Mutating a nanobody against a Thermosipho RNA-binding protein

The starting design is a 115-residue nanobody that rests its three binding loops (CDRs) and part of its framework against strands and loops of the target, a tRNA synthetase RNA-binding protein from Thermosipho. All structures here are computed, and the outcomes are calculated from them rather than measured.

Target: MRLDKFLKETRIIKRRTIAQQLAKNGKIIRNNIALKPASEIRSGDELELFLRSRFLKIRVLSEKEYEVIEEKKIWGG

Starting design: QLQLVESGGGLVQAGGSMRLSCAASRNISNIIYGWHRQAPGKQRELVAKIFLGGTDYADSVKGRFTISRDNTKNTVYLQMNSLKVEDTAVYYCAAFDYYHFRDYWGQGTQVTVSS

A model of the two together, with the target as the first chain:
Amino acid sequence: MRLDKFLKETRIIKRRTIAQQLAKNGKIIRNNIALKPASEIRSGDELELFLRSRFLKIRVLSEKEYEVIEEKKIWGG
Amino acid sequence: QLQLVESGGGLVQAGGSMRLSCAASRNISNIIYGWHRQAPGKQRELVAKIFLGGTDYADSVKGRFTISRDNTKNTVYLQMNSLKVEDTAVYYCAAFDYYHFRDYWGQGTQVTVSS
């Protein structure tokens, strides 16, 4: 499935414009490679999301489901 | 353990330029580097960050400041152009190791912009 569709369906990032900008701007990484909105992702993929003040690592379970592996405020933010 | 040492701060006229450096004591592959600043009487704020997937900037510095990284020297830079009096602050280098989930902070370097 496309990364942008996964972000939209899961609402992992509540503000849709922020989610779109993260994907467009290379802020979502799989295996040390920055993904694009059109990148194909699959069940079992581990994604690292680099938010402004927060780091989030997830495992993809399905088109609509994920589990949080780690979430951390960085630099006390 | 990671140590961060800032340098390059000082006094500069408004409209001038300055480059800050942050030397890291070792290379860590799963890392985010950032610059924060704290002006007198204000809370510390993120200025810029850099990692594998790109850069982010505070709105107040976009187009004027550039963060960059030289992996061969384990050094992170903040190029500051078109400086304003409002940029006067102590600037801190910071790192986040996202494999071990640890924060690191430098001691800070003073930047003073005179009118």

Numbering is sequential along each chain, not by an antibody scheme. Binder residues from the loops and framework surround target Trp75. CDR3 lies across target Phe50 and Phe55, while CDR2 meets target Lys27 and Ile29. Every mutation is in the binder and is made on the running best, initially the starting design.

What happens with Tyr33Asp, Ala94Gly and Tyr98Met? Tyr33 in CDR1 grazes target Trp75. In CDR3, Ala94 rests against that tryptophan, and Tyr98 against target Glu48, Phe50 and Phe55.

Prediction: The mutant is strongly deleterious, with no reliable bound arrangement. Trimming side chains around the target's aromatic residues may cost nonpolar contact, but no single mutation can be blamed.

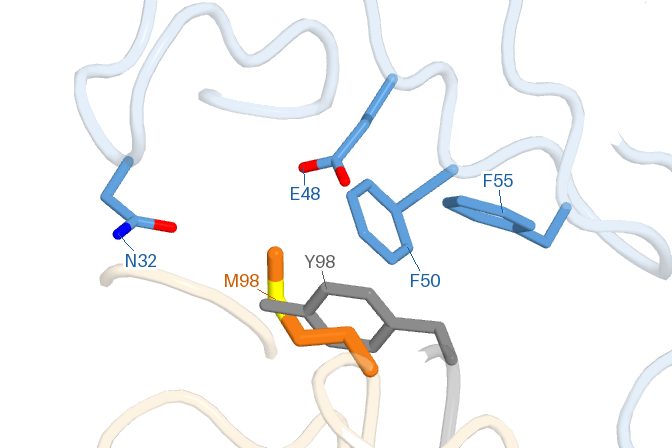
Tyr98Met near target Glu48, Phe50 and Phe55, with the old side chain gray, the new one orange and target residues blue. Each close-up shows one of several predicted models, with close polar atoms joined by dashes; the text counts only contacts that most of the models share.

How do Tyr33Thr, Gly34Gln and Lys49Phe fare? Tyr33 and Gly34 skim target Trp75. Lys49 in CDR2 hydrogen-bonds to the backbone of target Leu51 and Arg52 and leans on target Arg52 and Trp75.

Prediction: Together they are highly deleterious, and the binder cannot be placed with confidence. Phenylalanine cannot supply lysine's hydrogen bonds, and glutamine may crowd a space that fits glycine.

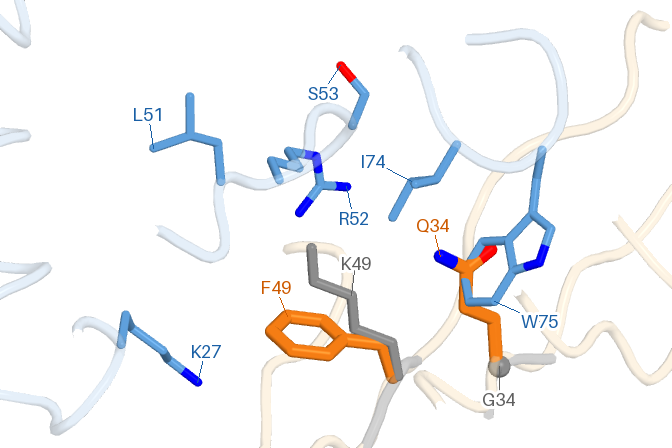
Lys49Phe and Gly34Gln, overlaid on the earlier pose, near target Leu51, Arg52 and Trp75.

What about Tyr98Met, Phe101Ile and Asp103Trp, all in CDR3? Tyr98 covers target Glu48, Phe50 and Phe55, and Phe101 meets target Phe55 and Glu70. Asp103 touches target Trp75 and hydrogen-bonds to its backbone.

Prediction: This set is strongly deleterious, leaving no dependable pose. Replacing a small hydrogen-bond acceptor with bulky tryptophan is a plausible cause, although the lost aromatic rings could also matter.

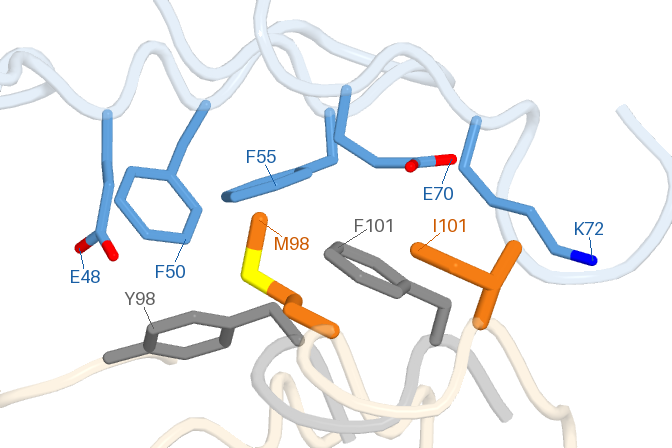
Tyr98Met and Phe101Ile, overlaid on the earlier pose, near target Phe50, Phe55 and Glu70.

What does Ala95Ile do? Ala95 in CDR3 hydrogen-bonds through its backbone to target Trp75.

Prediction: The mutation is deleterious, and the binder's placement becomes uncertain. Isoleucine has the same backbone groups, so its larger, branched side chain probably disturbs the local fit.

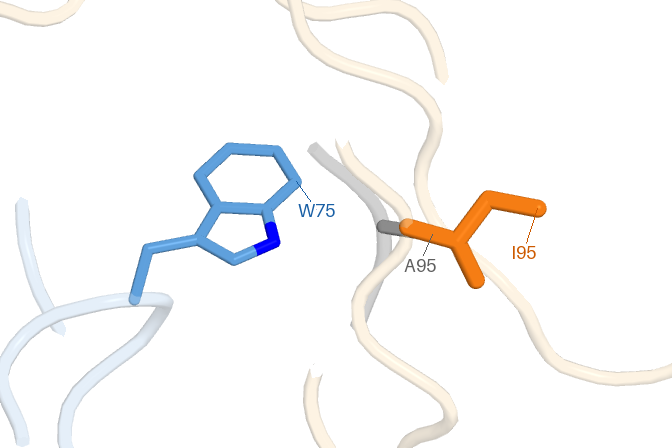
Ala95Ile beside target Trp75.

What follows from Asn30Tyr, Phe51Leu and Tyr98Arg? Asn30 in CDR1 brushes target Asn32, Phe51 in CDR2 contacts target Lys27, Ile29 and Phe50, and Tyr98 lies on target Glu48, Phe50 and Phe55.

Prediction: The combination is beneficial and becomes the running best. Arg98 forms a salt bridge with target Glu48 and a hydrogen bond with target Asn32 while staying against target Phe50. Leu51 keeps target Lys27 and Phe50, and Tyr30 has no consistent partner. Binder Asp103 gains target Ile74, though binder Lys49 and Thr55 lose some hydrogen bonding. Arginine plausibly suits a site where an acid adjoins an aromatic ring, but its contribution is not isolated.

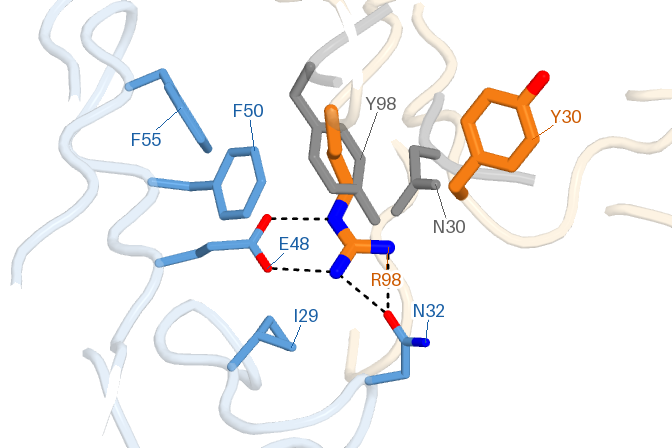
Tyr98Arg and Asn30Tyr near target Asn32, Glu48 and Phe50.

What is the effect of Gly53Thr? Gly53 in CDR2 lightly touches target Asn25, Gly26 and Ala34.

Prediction: It is neutral and is not carried forward. Threonine only skims target Gly26 and Ala34, suggesting room for a side chain but little for it to grip.

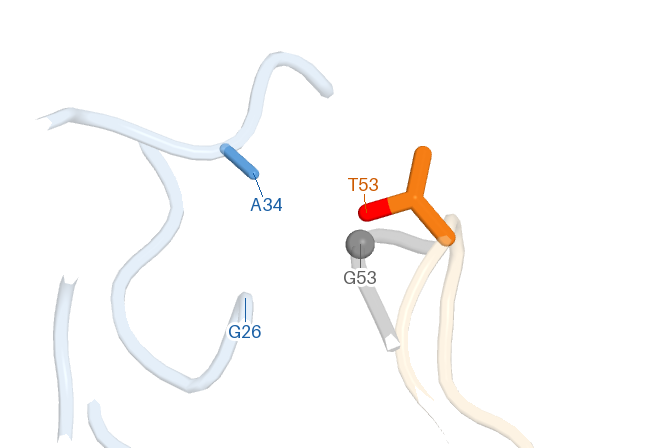
Gly53Thr near target Gly26 and Ala34.

How does the design respond to Tyr33Phe, Leu52Phe and Asp103Glu? Tyr33 grazes target Trp75, and Leu52 in CDR2 sits on target Ile29 and Asn32. Asp103 contacts target Ile74 and Trp75, hydrogen-bonding to the latter's backbone.

Prediction: The effect is strongly deleterious, although the new residues keep the same partners. Elsewhere, binder Ile32 loses target Trp75, binder Lys49 nears the like-charged target Lys27, and binder Phe101 gains a backbone hydrogen bond to target Lys72. The larger side chains at 52 and 103 may shift the interface unfavorably.

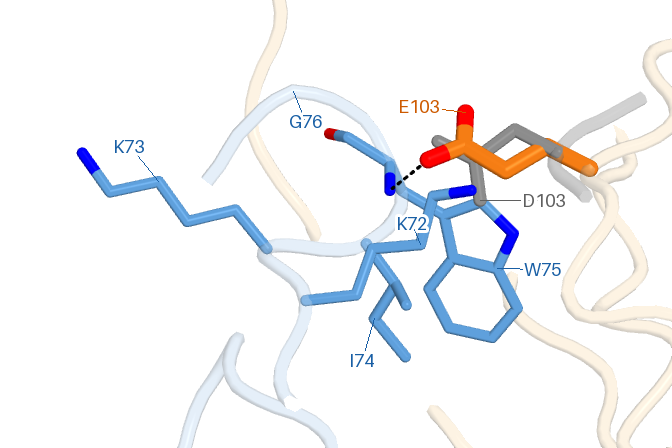
Asp103Glu near target Lys72, Ile74 and Trp75.

What does Phe101Val do? Phe101 lies against target Phe55 and Glu70.

Prediction: The result is neutral, so the running best stands. Val101 keeps both partners and adds target Lys72, which also forms a salt bridge with binder Asp103. Binder Ile32 loses target Trp75, perhaps offsetting those gains.

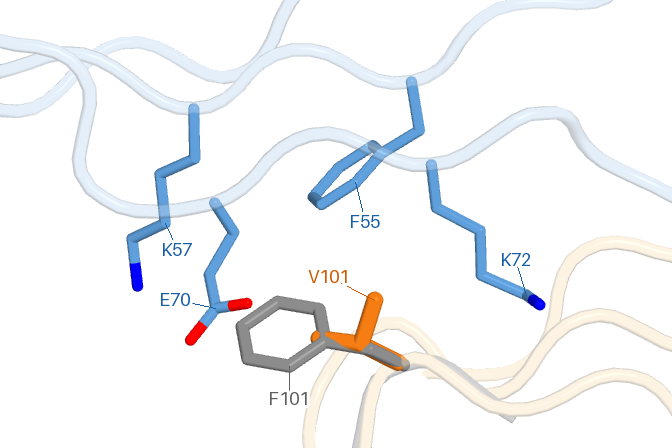
Phe101Val near target Phe55, Glu70 and Lys72.

What about Phe96Val? Phe96 in CDR3 sits among target Phe55, Lys72, Ile74 and Trp75.

Prediction: This mutation alone is highly deleterious, and no trustworthy pose emerges. Valine is probably too short to fill the largely nonpolar space that the ring spans.

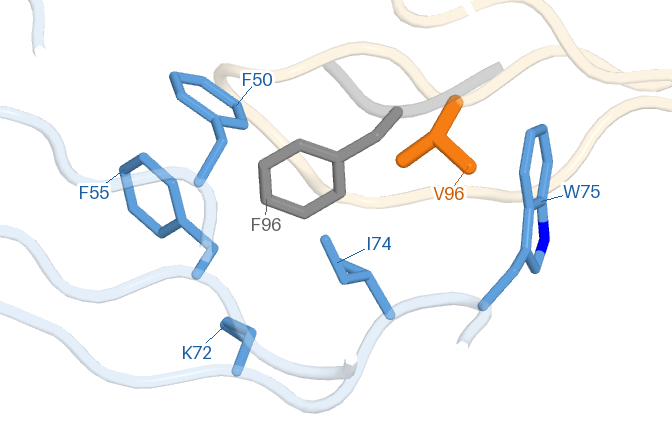
Phe96Val among target Phe50, Phe55, Lys72, Ile74 and Trp75.

What happens with Ile32Leu, Gly54Ser and Phe101Val? Ile32 in CDR1 contacts target Phe50 and Trp75, Gly54 in CDR2 brushes target Asn25, and Phe101 meets target Phe55 and Glu70.

Prediction: The mutant is beneficial, and all three mutations carry forward. Leu32 adds target Ile74, which binder Asp103 gives up. Ser54 hydrogen-bonds to target Lys27 and the backbone of target Asn25, while binder Leu51 trades target Lys27 for Ile29. Val101 again reaches target Lys72, and Asp103 again forms its salt bridge. Since Phe101Val alone is neutral, the gain likely involves leucine's different shape, serine's hydroxyl, or both.

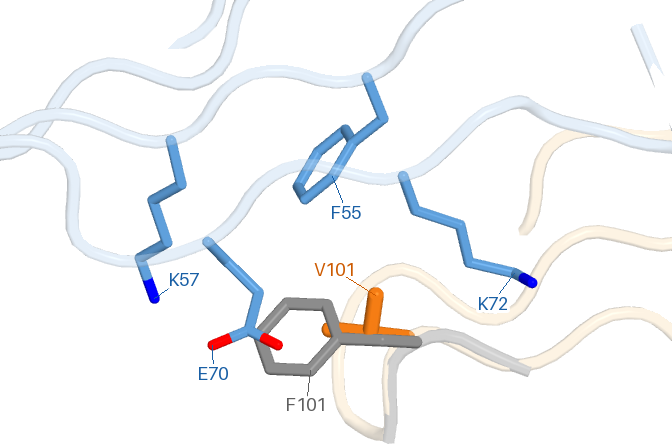
Phe101Val beside target Phe55, Glu70 and Lys72.

How do Tyr30Asn, Leu51Phe and Asp103Glu fare? Tyr30 now rests on target Asn32, and Leu51 on target Ile29 and Phe50. Asp103 pairs with target Lys72, touches target Trp75 and hydrogen-bonds to its backbone.

Prediction: They are strongly deleterious. Asn30 has no stable contact, Phe51 keeps leucine's partners, and Glu103 holds target Trp75 and adds Ile74 but lacks the salt bridge. Binder Leu32 loses target Ile74, and binder Val101 loses target Phe55. Glutamate's extra length may misplace the charge, though the two reversions could contribute.

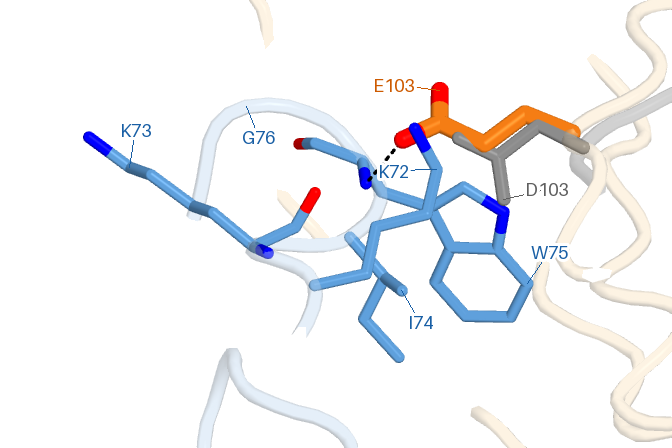
Asp103Glu beside target Lys72, Ile74 and Trp75.

What if Tyr30Asp accompanies Leu51Phe and Asp103Glu instead? As before, Tyr30 meets target Asn32, Leu51 target Ile29 and Phe50, and Asp103 target Lys72 and Trp75.

Prediction: This too is strongly deleterious. Asp30 only grazes target Asn32, the same salt bridge and nonpolar contacts disappear, and binder Leu52 also loses target Ile29. Every mutant carrying Asp103Glu fares much worse, which casts suspicion on it without isolating it.

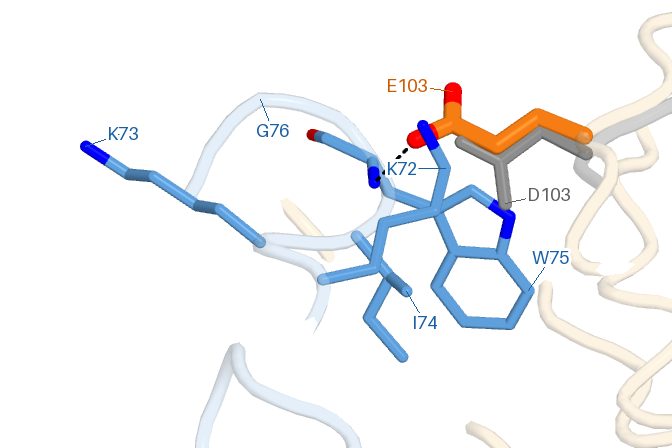
Asp103Glu alongside target Lys72 through Gly76.

What comes of Tyr33Val and Thr55Ile? Tyr33 skims target Trp75, and Thr55 in CDR2 now has no consistent target partner.

Prediction: The pair is beneficial and joins the running best. Val33 still only skims target Trp75, and Ile55 finds no lasting partner, so the contacts do not explain the gain.

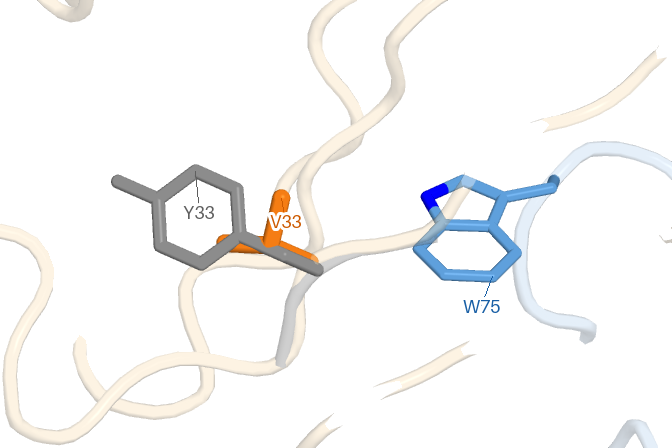
Tyr33Val near target Trp75.

What does Asp103Thr do? Asp103 has its salt bridge to target Lys72, lies against target Trp75 and hydrogen-bonds to that residue's backbone.

Prediction: The substitution is highly deleterious. Thr103 retains only a faint touch on target Trp75. Binder Lys49 and Ala95 also lose their hold on that tryptophan, and binder Leu32 loses target Ile74. Aspartate's short, charged side chain appears to secure this target loop for the surrounding binder residues.

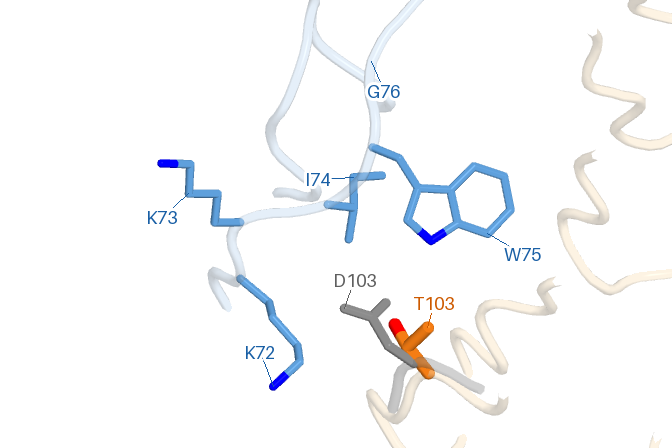
Asp103Thr near target Lys72, Ile74 and Trp75.

How about Asp56Ile with Tyr99Leu? Asp56 in CDR2 forms a salt bridge with target Lys27, and Tyr99 in CDR3 hydrogen-bonds to target Asn32.

Prediction: A strongly deleterious change results. Ile56 merely brushes target Gly77, and Leu99 has no regular partner. Binder Ala95 and Asp103 lose their hydrogen bonds to target Trp75, and the salt bridge to target Lys72 breaks. Nonpolar side chains cannot replace the original polar links, whose loss may let the binder slip.

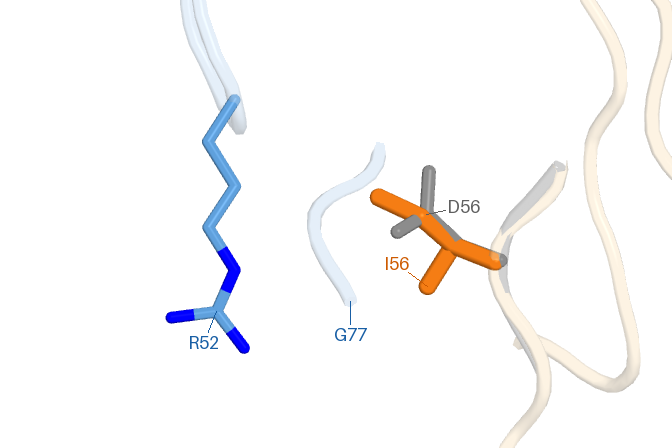
Asp56Ile, with the old binder overlaid on the new pose, near target Arg52 and Gly77.

What is the effect of Ile31Asp? Ile31 in CDR1 makes no sustained contact with the target.

Prediction: The mutation is beneficial and is kept. Asp31 has no stable partner either, and binder Arg98 loses a contact with target Phe55, so the contacts offer no explanation. An added negative charge might complement this lysine- and arginine-rich target.

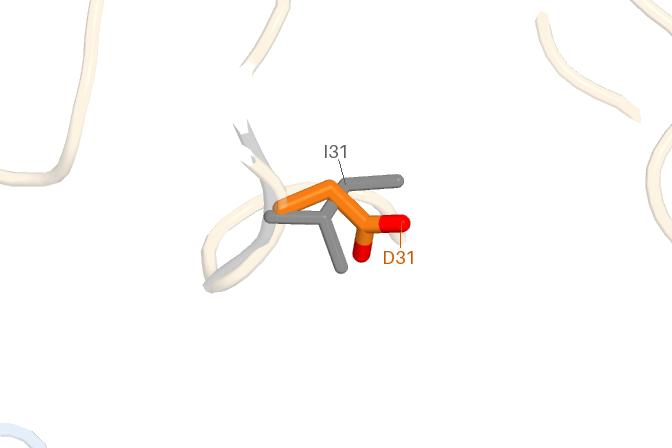
Ile31Asp, with no target residue close enough to be drawn.

What happens with Leu51Trp? Leu51 sits against target Ile29 and Phe50.

Prediction: It is strongly deleterious. Trp51 keeps target Phe50, exchanges target Ile29 for Lys27 and hydrogen-bonds to the backbone of target Gly26. The new bond evidently does not compensate, perhaps because the large ring fits this site poorly.

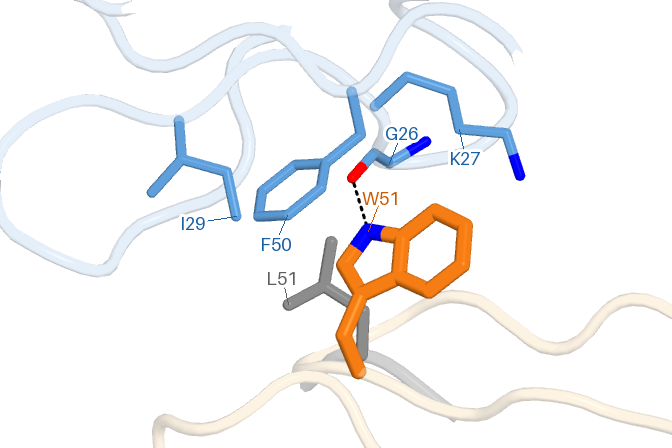
Leu51Trp near target Gly26, Lys27, Ile29 and Phe50.

The overall best design carries Asn30Tyr, Ile31Asp, Ile32Leu, Tyr33Val, Phe51Leu, Gly54Ser, Thr55Ile, Tyr98Arg and Phe101Val. Together these are predicted to be strongly beneficial relative to the start, and the interface is modelled with confidence.

Final design: QLQLVESGGGLVQAGGSMRLSCAASRNISYDLVGWHRQAPGKQRELVAKILLGSIDYADSVKGRFTISRDNTKNTVYLQMNSLKVEDTAVYYCAAFDRYHVRDYWGQGTQVTVSS

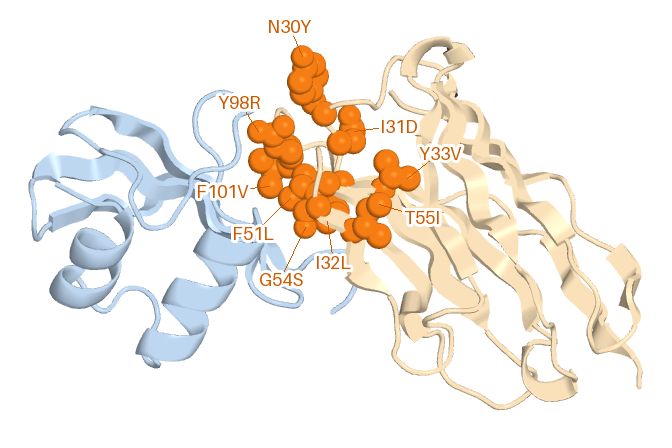
The final complex, with the target pale blue, the binder pale orange and side chains that differ from the start as orange spheres.

What does this target want from a binder? The predictions favor enclosing target Trp75 with binder Leu32, His36, Leu46, Lys49, Ala94, Phe96 and Trp105. They prefer an aromatic ring at binder position 96, a small residue at 95, and aspartate at 103 to link target Lys72 with the Trp75 backbone. Moderately sized nonpolar residues at binder positions 32, 51, 52 and 101 suit the surface formed by target Ile29, Phe50, Phe55 and Ile74. Around that surface, the favored design supplies polar partners: Ser54 and Asp56 for target Lys27, Lys49 for the backbone of target Arg52, and Arg98 for target Glu48 and Asn32. Binder Asp31 and the Val33 and Ile55 pair are also favored, for unclear reasons.

The predictions argue against isoleucine at binder position 95, valine at 96, threonine at 103 and tryptophan at 51. On the less direct evidence of combined mutations, they also discourage lengthening Asp103 to glutamate or making Lys49 or Asp56 nonpolar.